# Fitting a helical minibinder to bacterial arsenate reductase

The binding site on bacterial arsenate reductase posed a problem of polar recognition. It consisted mostly of loops, rich in arginine and offering little conventional hydrophobic surface. A binder covering such a site displaces water from charged and hydrogen-bonding groups and has to compensate for that loss.

Target sequence: MTTITIYHNPRCSKSRAALAILKEKGHTANIIEYLKQGVSEQEIQQLLNQLDLSIADILRQNEDYYKTHKLNTIIDEKSLINHLIQAPKLLQRPIVIYNNKAIIARPPERVLEIL

Starting minibinder, 80 residues: NREKAQEEFKAKMYKLFEKKVEKMGVTEEQKEELRLMFEDELVDFIQENFYPGKYTGEELFEMMTKELIKMLKEFKKANQ

The two are predicted to dock like this:
């Protein structure tokens, strides 16, 4: 039995649409509302590995936090991870995880690629 | 300057948001929820569409206005 996990923001239309697709296909998802729970360094490292992406690829660069802290000038992965822990709003969403692989479901229909 | 253009666009979109939401007759709580949703959507829109030479300011405004209208319709339907 393999669990589908979604890093979910209910205020994001793409995140809601991705969850709706999963339900339509008959999947029950483990929903992580990361804005309430926060994200740990271990979770972020696992996400990067499963996505096969860099930390820079998963940050929302137009967030105020990103601009005011000048994250575009930071090369150090650990430093950027620490900023993401401090400001979970920076995380691109939704992220869907299935069978030890992940995708960023933008557009939402990308969830079909890992099912 | 891209930063100046982005701020002018955001100000214009917030004015439009306020105008449209005032007409909806929603509660203060609903207005705050809509504002948070709108802000989140605006961040994504700018990241995805503000590239030098790709769209005019008028095209960007028209595109984001369509997204705003879609968001408001979905909210209204969900809260009938």

The binder presented its second helix to the site, with peripheral contacts from the first and third. Each variant was compared with the parent sequence, meaning the best design up to that point. All structures and binding outcomes here were predicted by computer, and none was measured.

## 1. D44W

D44W, in helix 2, was predicted to weaken binding greatly. The binder's Asp44 had formed salt bridges with Arg60, Arg93 and Arg106 of the target, and had also rested against Arg106. The variant could not be placed reliably on the target, so its contacts were unknown. A bulky, neutral indole was probably a poor replacement for a small anion amid so much positive charge. Asp44 was retained.

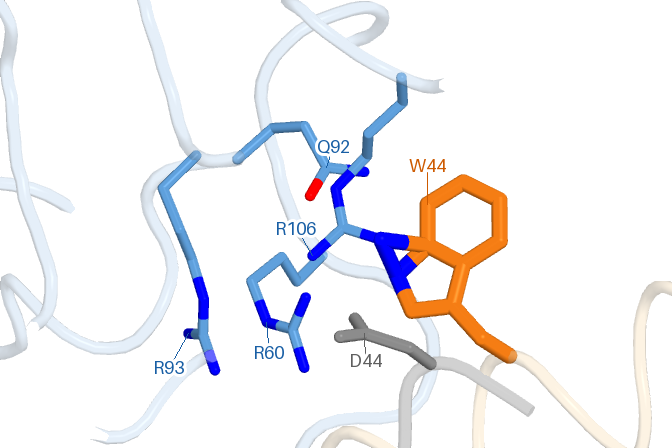
D44W beside target Arg60, Gln92, Arg93 and Arg106, with the old side chain in gray, the new one in orange and target residues in blue. These views use one predicted model apiece and draw its polar contacts as dashes; the text counts only contacts that most of the models share.

## 2. E48W

With E48W, one helical turn farther along, computed binding went down. Glu48 had made a salt bridge with the target's Arg106, an interaction that tryptophan cannot form. Its loss was a plausible cause, although the modelled complex was too uncertain to show where the new ring lay. The parent sequence stood.

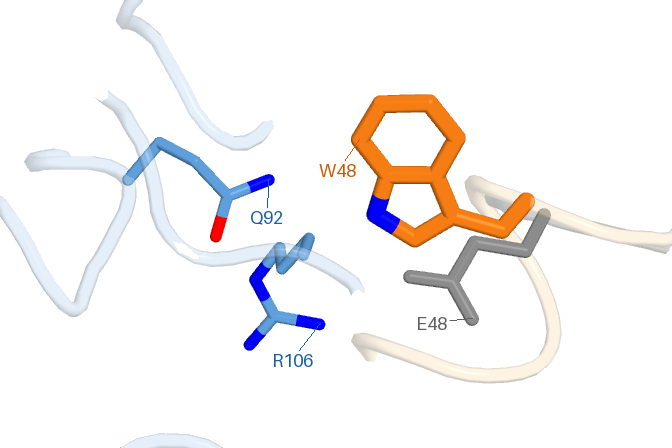
E48W with target Gln92 and Arg106.

## 3. E41H

The helix 2 substitution E41H left computed binding about the same. Glu41 had hydrogen-bonded to target Ser13 and paired with target Lys14, whereas histidine only grazed Ser13. The binder's Asp40 also lost its hydrogen bond to target Asn9, and its Gln47 lost some contacts. These interactions apparently gave little net benefit here, but with no gain the substitution was not kept.

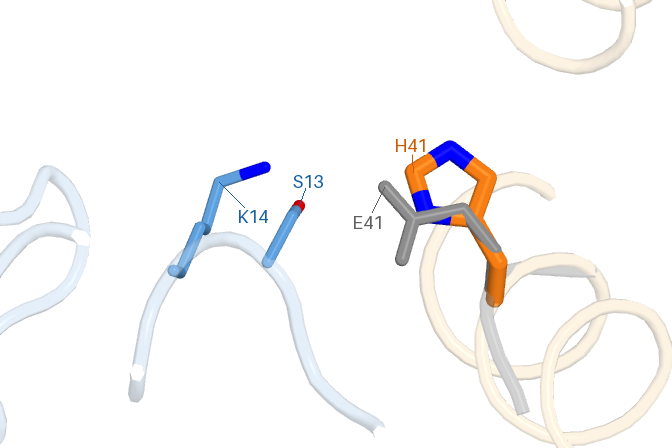
E41H near Ser13 and Lys14 of the target.

## 4. E41Q

E41Q was computed to be roughly neutral. Glutamine preserved the length of glutamate without its charge, and held neither Ser13 nor Lys14 of the target. The binder's Glu48 picked up a salt bridge to Lys14, perhaps offsetting this loss and some reduced packing at binder positions 44, 46 and 47. Glu41 remained in the parent sequence.

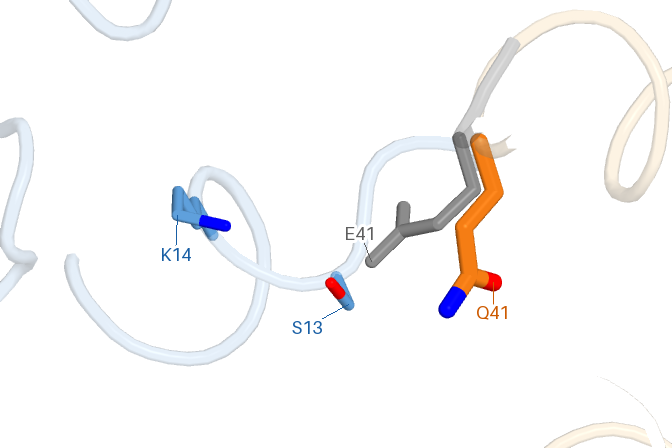
E41Q with target Ser13 and Lys14.

## 5. M37D

Little change in binding was predicted for M37D, in helix 2. Met37 had lain against the target's Arg11, and aspartate formed a salt bridge with it instead. Meanwhile, binder Leu36, Asp40 and Val43 lost contacts with target Arg11, Asn9 and Arg60, respectively. Arginine offers both a charged tip and a surface for packing, and the exchange seemed to be an even one. Methionine was retained.

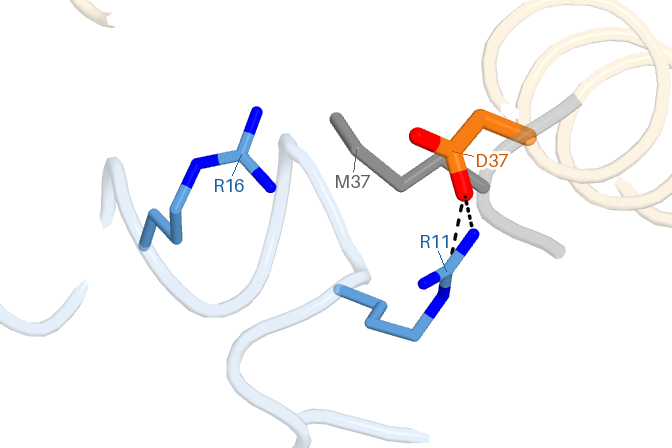
M37D alongside target Arg11 and Arg16.

## 6. E29A

E29A, near the start of helix 2, made no appreciable difference to computed binding and was set aside. Neither glutamate nor alanine engaged the target persistently, which suggested that this charge lay too far away to matter. Binder Val43 lost its packing against target Arg60 without evident cost.

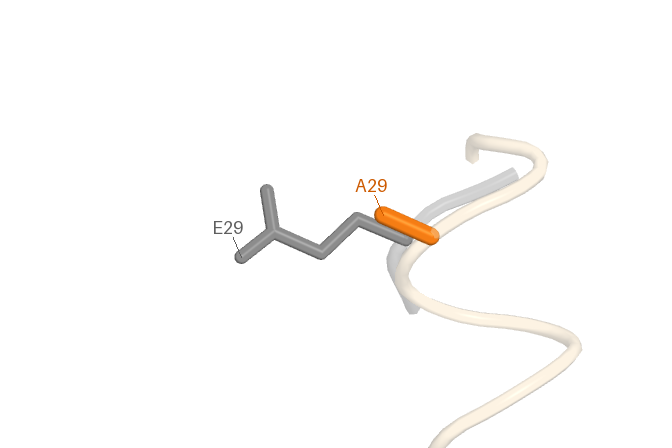
E29A, with no target residue near enough to be drawn.

## 7. E8K

The charge reversal E8K, in helix 1, was computed to be essentially neutral. Neither side chain had a lasting partner on the target, and the other contacts were unchanged. A positive charge appeared tolerable at this distance from the target's arginines. The variant was not carried forward.

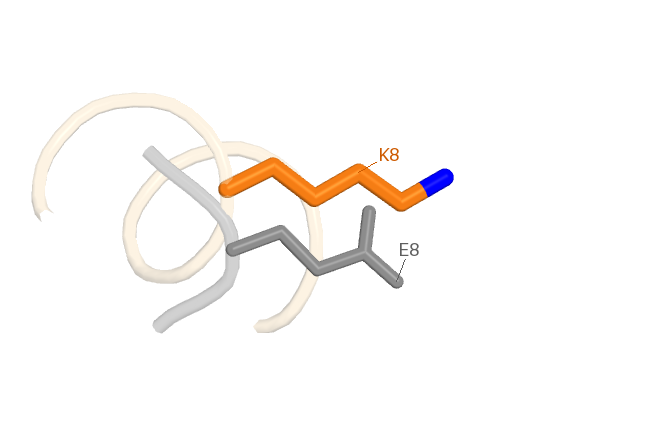
E8K, with no target residue within drawing range.

## 8. E8A

Computed binding also held level with E8A. Alanine, like the glutamate it replaced, made no stable contact with the target. Since acidic, basic and small nonpolar residues all behaved alike, position 8 probably contributed little to recognition. The parent sequence kept Glu8.

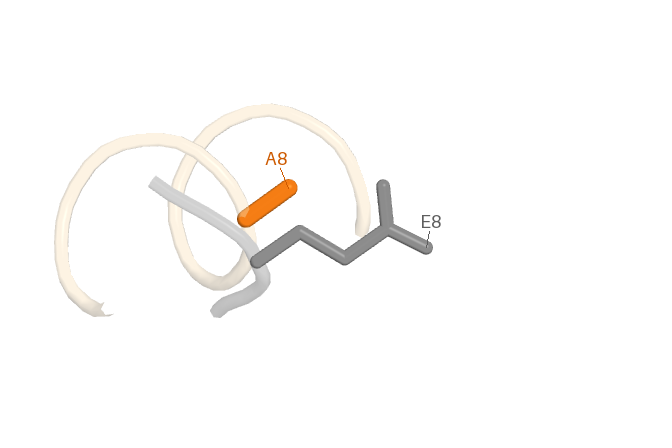
E8A, with no target residue close enough to appear.

## 9. E33W

E33W, in helix 2, was predicted neither to strengthen nor to weaken binding appreciably. The salt bridge from Glu33 to target Arg11 gave way to tryptophan packing against target Pro10 and Arg11, while binder Val43, Asp44 and Ile46 lost some packing. An indole can lie flat against proline or arginine, and this may have compensated for the missing ion pair. Glu33 stayed.

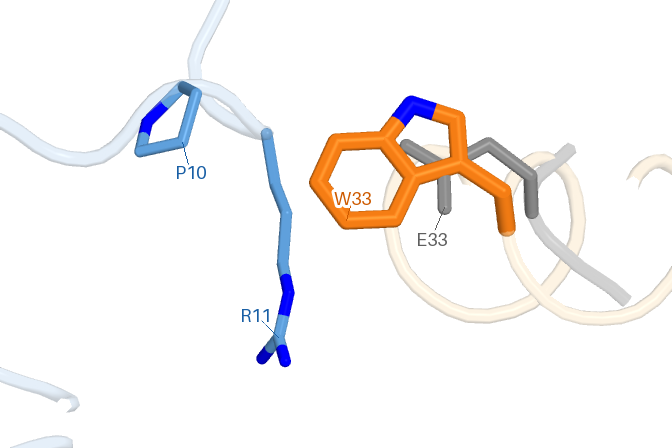
E33W beside target Pro10 and Arg11.

## 10. E41D

With E41D, computed binding went up. Glutamate had reached both Ser13 and Lys14 of the target. Aspartate, shorter by a methylene group, gave up the Lys14 salt bridge but kept a hydrogen bond to Ser13 and added one to that residue's backbone. A short carboxylate has little flexibility to lose on binding, and it probably suited this main-chain partner well. The variant became the parent sequence.

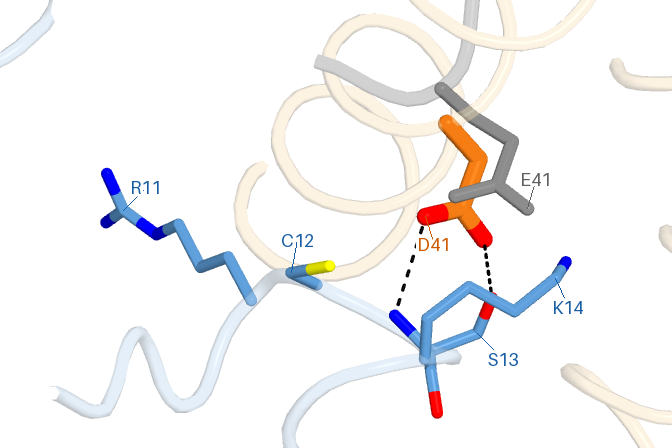
E41D with target Arg11, Cys12, Ser13 and Lys14.

## 11. E33Q

On the new parent sequence, E33Q was computed to be unfavorable. The salt bridge to target Arg11 disappeared, and glutamine found no regular partner. Taken with the earlier tolerance of tryptophan, this suggested that position 33 needed some hold on Arg11, through either charge or broad packing. The substitution was discarded.

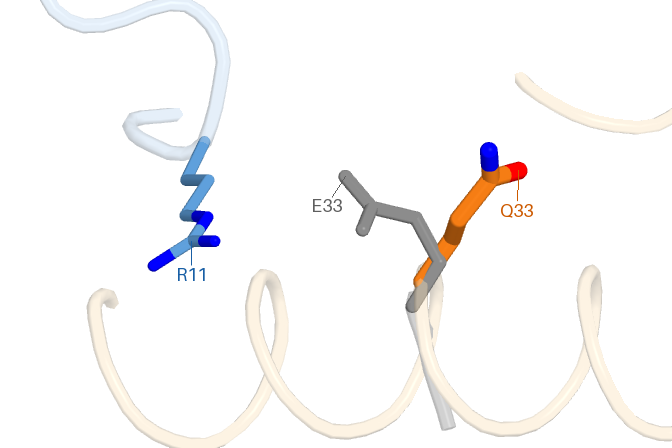
E33Q and the target's Arg11.

## 12. D41S

D41S was predicted to weaken binding. Serine kept neither of aspartate's hydrogen bonds to target Ser13, presumably because its hydroxyl lacked the reach and charge of the carboxylate. Binder Asp44 and Gln47 also lost contacts, and target Lys14 switched its salt bridge from binder Glu67 to Glu48. Small size alone seemed insufficient, and Asp41 was retained.

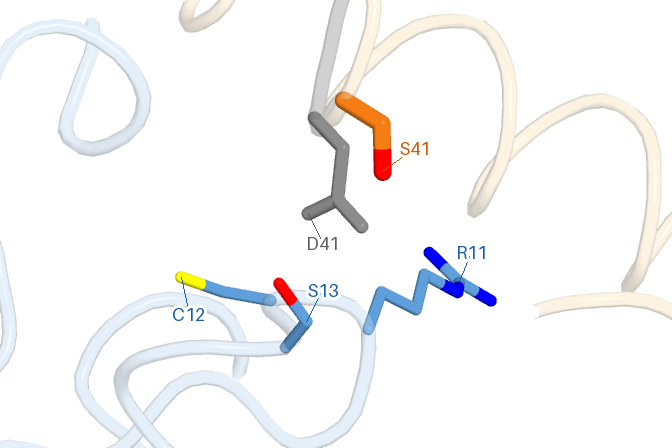
D41S near target Arg11, Cys12 and Ser13.

## 13. D44N

Computed binding went down sharply with D44N. Where aspartate had formed salt bridges with target Arg60, Arg93 and Arg106, asparagine merely brushed Arg60, Asn62 and Arg106. Among other shifts, backbone hydrogen bonds were lost between binder Asp40 and target Arg60 and between binder Gln47 and target Gln61. Because asparagine nearly matches aspartate in size, the result pointed to charge as the requirement, consistent with D44W. Asp44 stayed.

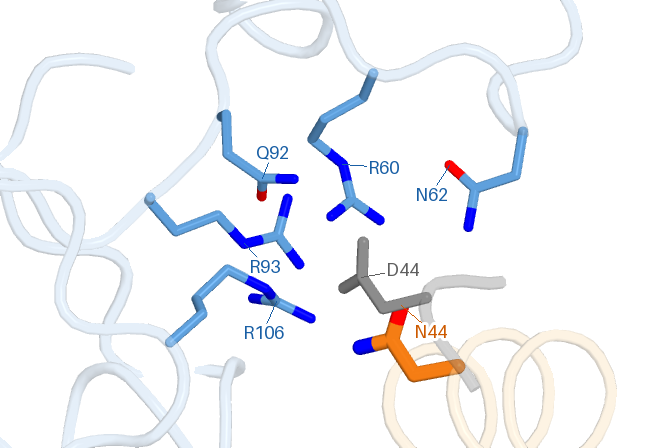
D44N among target Arg60, Asn62, Gln92, Arg93 and Arg106.

## 14. E48K

E48K was computed to be strongly unfavorable and was not kept. Lysine lost the salt bridge to target Arg106 and settled on no other partner. The disturbance extended to binder Asp44, which lost its pairing with target Arg93, and to binder Asp40, which lost its backbone hydrogen bond with target Arg60. Both substitutions at position 48 had removed an attraction, and lysine probably added repulsion.

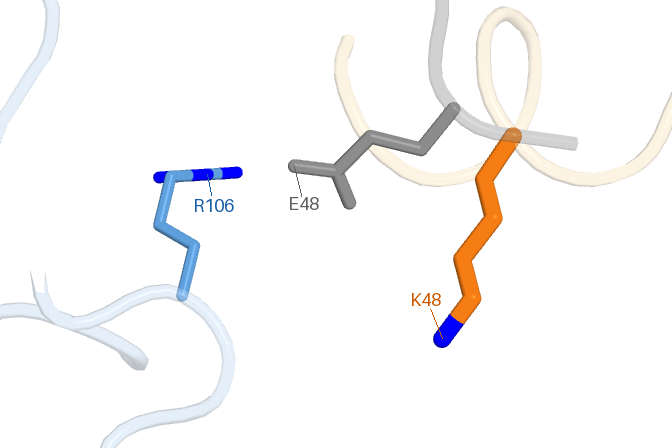
E48K and the target's Arg106.

## 15. D41Y

D41Y was predicted to weaken binding severely. Tyrosine leaned on target Ser13 and hydrogen-bonded to target Arg16, but gave up aspartate's hydrogen bonds to Ser13. Binder Asp40 lost its backbone bond with target Arg60, binder Asp44 lost its packing against target Arg106, and target Lys14 again changed partners. The large ring may have kept the helix from seating closely. The parent sequence was unchanged.

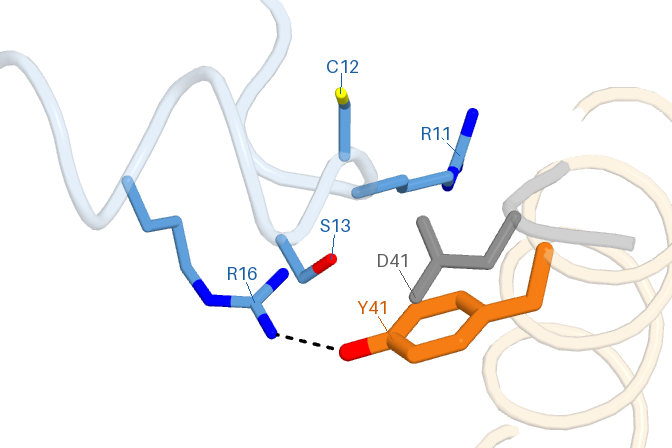
D41Y with target Arg11, Cys12, Ser13 and Arg16.

## 16. Q47G

Q47G, late in helix 2, was computed to be favorable. Gln47 had packed against target Gln61 and Asn62 and hydrogen-bonded to their backbone, whereas glycine made only glancing contact with Asn62. These losses did not explain the gain. A close approach between the like charges of binder Asp40 and target Glu63 also disappeared, so removing the side chain may have allowed a more comfortable fit. Gly47 joined Asp41 in the parent sequence.

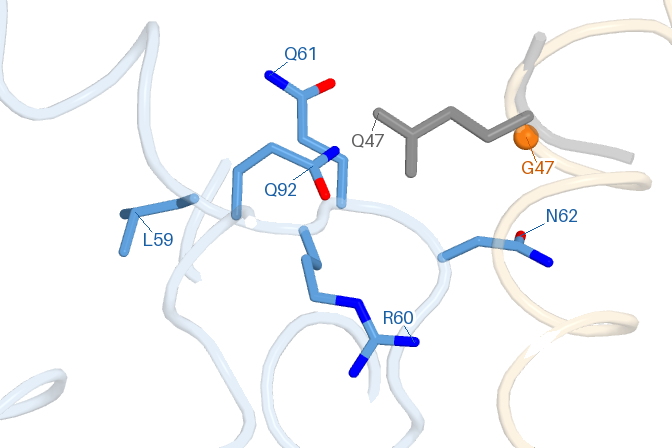
Q47G beside target Leu59, Arg60, Gln61, Asn62 and Gln92.

## 17. E33D

With E33D, computed binding went down. Aspartate preserved the negative charge, yet it failed to maintain glutamate's salt bridge to target Arg11 or any other stable contact. The shorter side chain probably could not span the gap, leaving it as disengaged as glutamine had been. Glu33 was retained.

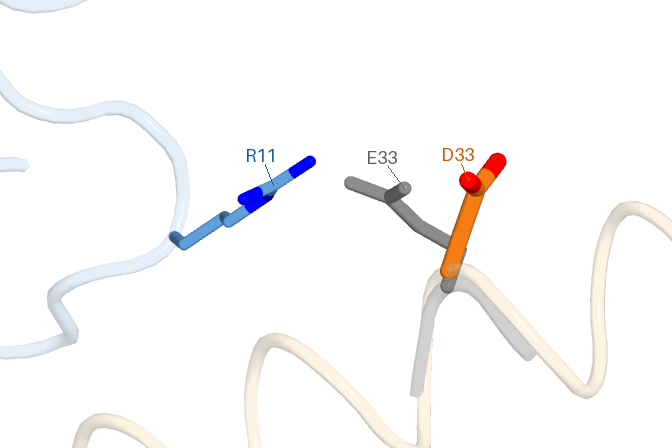
E33D near target Arg11.

## 18. Q6E

The helix 1 substitution Q6E left computed binding essentially unchanged. Gln6 had only skimmed target Asn62 and Lys67, and glutamate formed a salt bridge with Lys67. However, binder Asp40 again came close to the like charge of target Glu63. The effects may have cancelled, or a peripheral ion pair may simply have been worth little. The variant was not adopted.

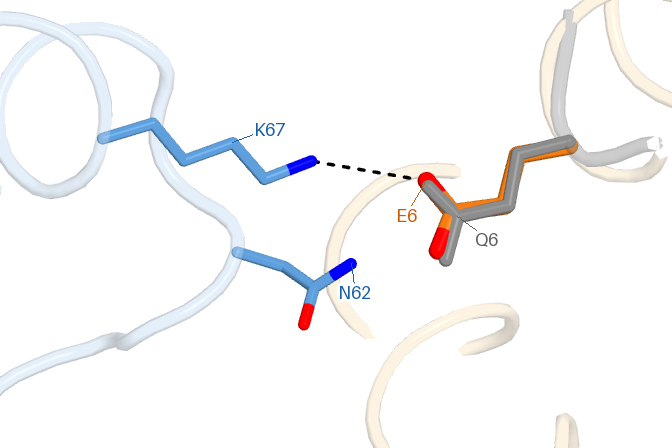
Q6E with target Asn62 and Lys67.

## 19. D40E

D40E, in the middle of helix 2, was predicted to strengthen binding. Glutamate preserved the hydrogen bond to target Asn9 and the salt bridges to target Arg60 and Arg93, and added packing against target Arg11 and Cys12. The backbone hydrogen bond with Arg60 was lost, as was the packing of binder Asp44 against target Arg106. The extra methylene probably filled the site more fully while keeping the charges paired. The substitution was kept.

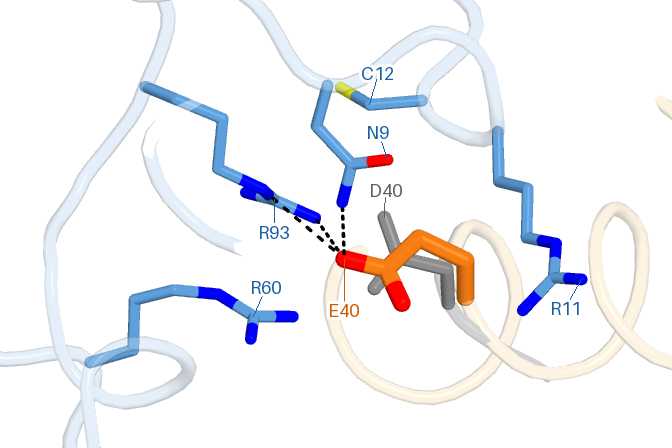
D40E among target Asn9, Arg11, Cys12, Arg60 and Arg93.

## The resulting design and the preferences of the site

The best design carried D40E/E41D/Q47G and was predicted to bind far more strongly than the starting sequence, with a confidently modelled interface.

Final sequence: NREKAQEEFKAKMYKLFEKKVEKMGVTEEQKEELRLMFEEDLVDFIGENFYPGKYTGEELFEMMTKELIKMLKEFKKANQ

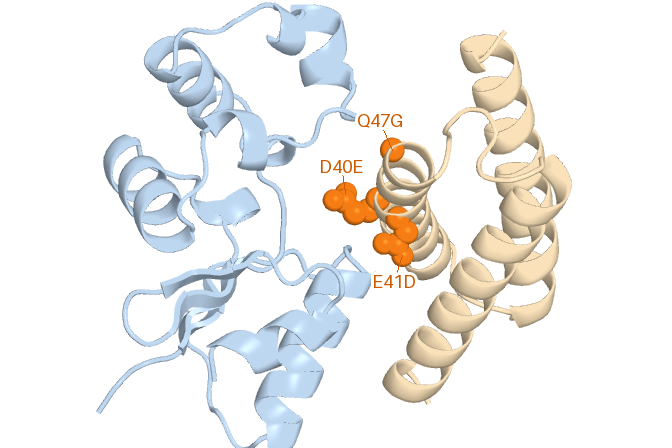
The final complex, with the target in pale blue, the binder in pale orange and the side chains that differ from the start as orange spheres.

The predictions favored an acidic face on helix 2, with each side chain's length matched to its partner. At the center, binder Glu40 and Asp44 engaged target Arg60 and Arg93, while binder Asp44 and Glu48 engaged target Arg106. Position 41 favored the short aspartate, which bonded to the backbone of target Ser13. Position 40 favored the longer glutamate, and position 33 needed to hold target Arg11, as glutamate or tryptophan did. At position 47, glycine was preferred to glutamine despite making less contact.

Around this core, binder Leu36 and Met37 lay against target Arg11, binder Val43 met target Asn62, and binder Glu74 paired with target Arg16, although of these only position 37 was varied. The substitutions at binder positions 6, 8 and 29 offered no predicted gain. The predictions argued against serine or tyrosine in place of Asp41, against side chains at position 33 that lost touch with the target, and against removing or reversing the negative charge at positions 44 and 48.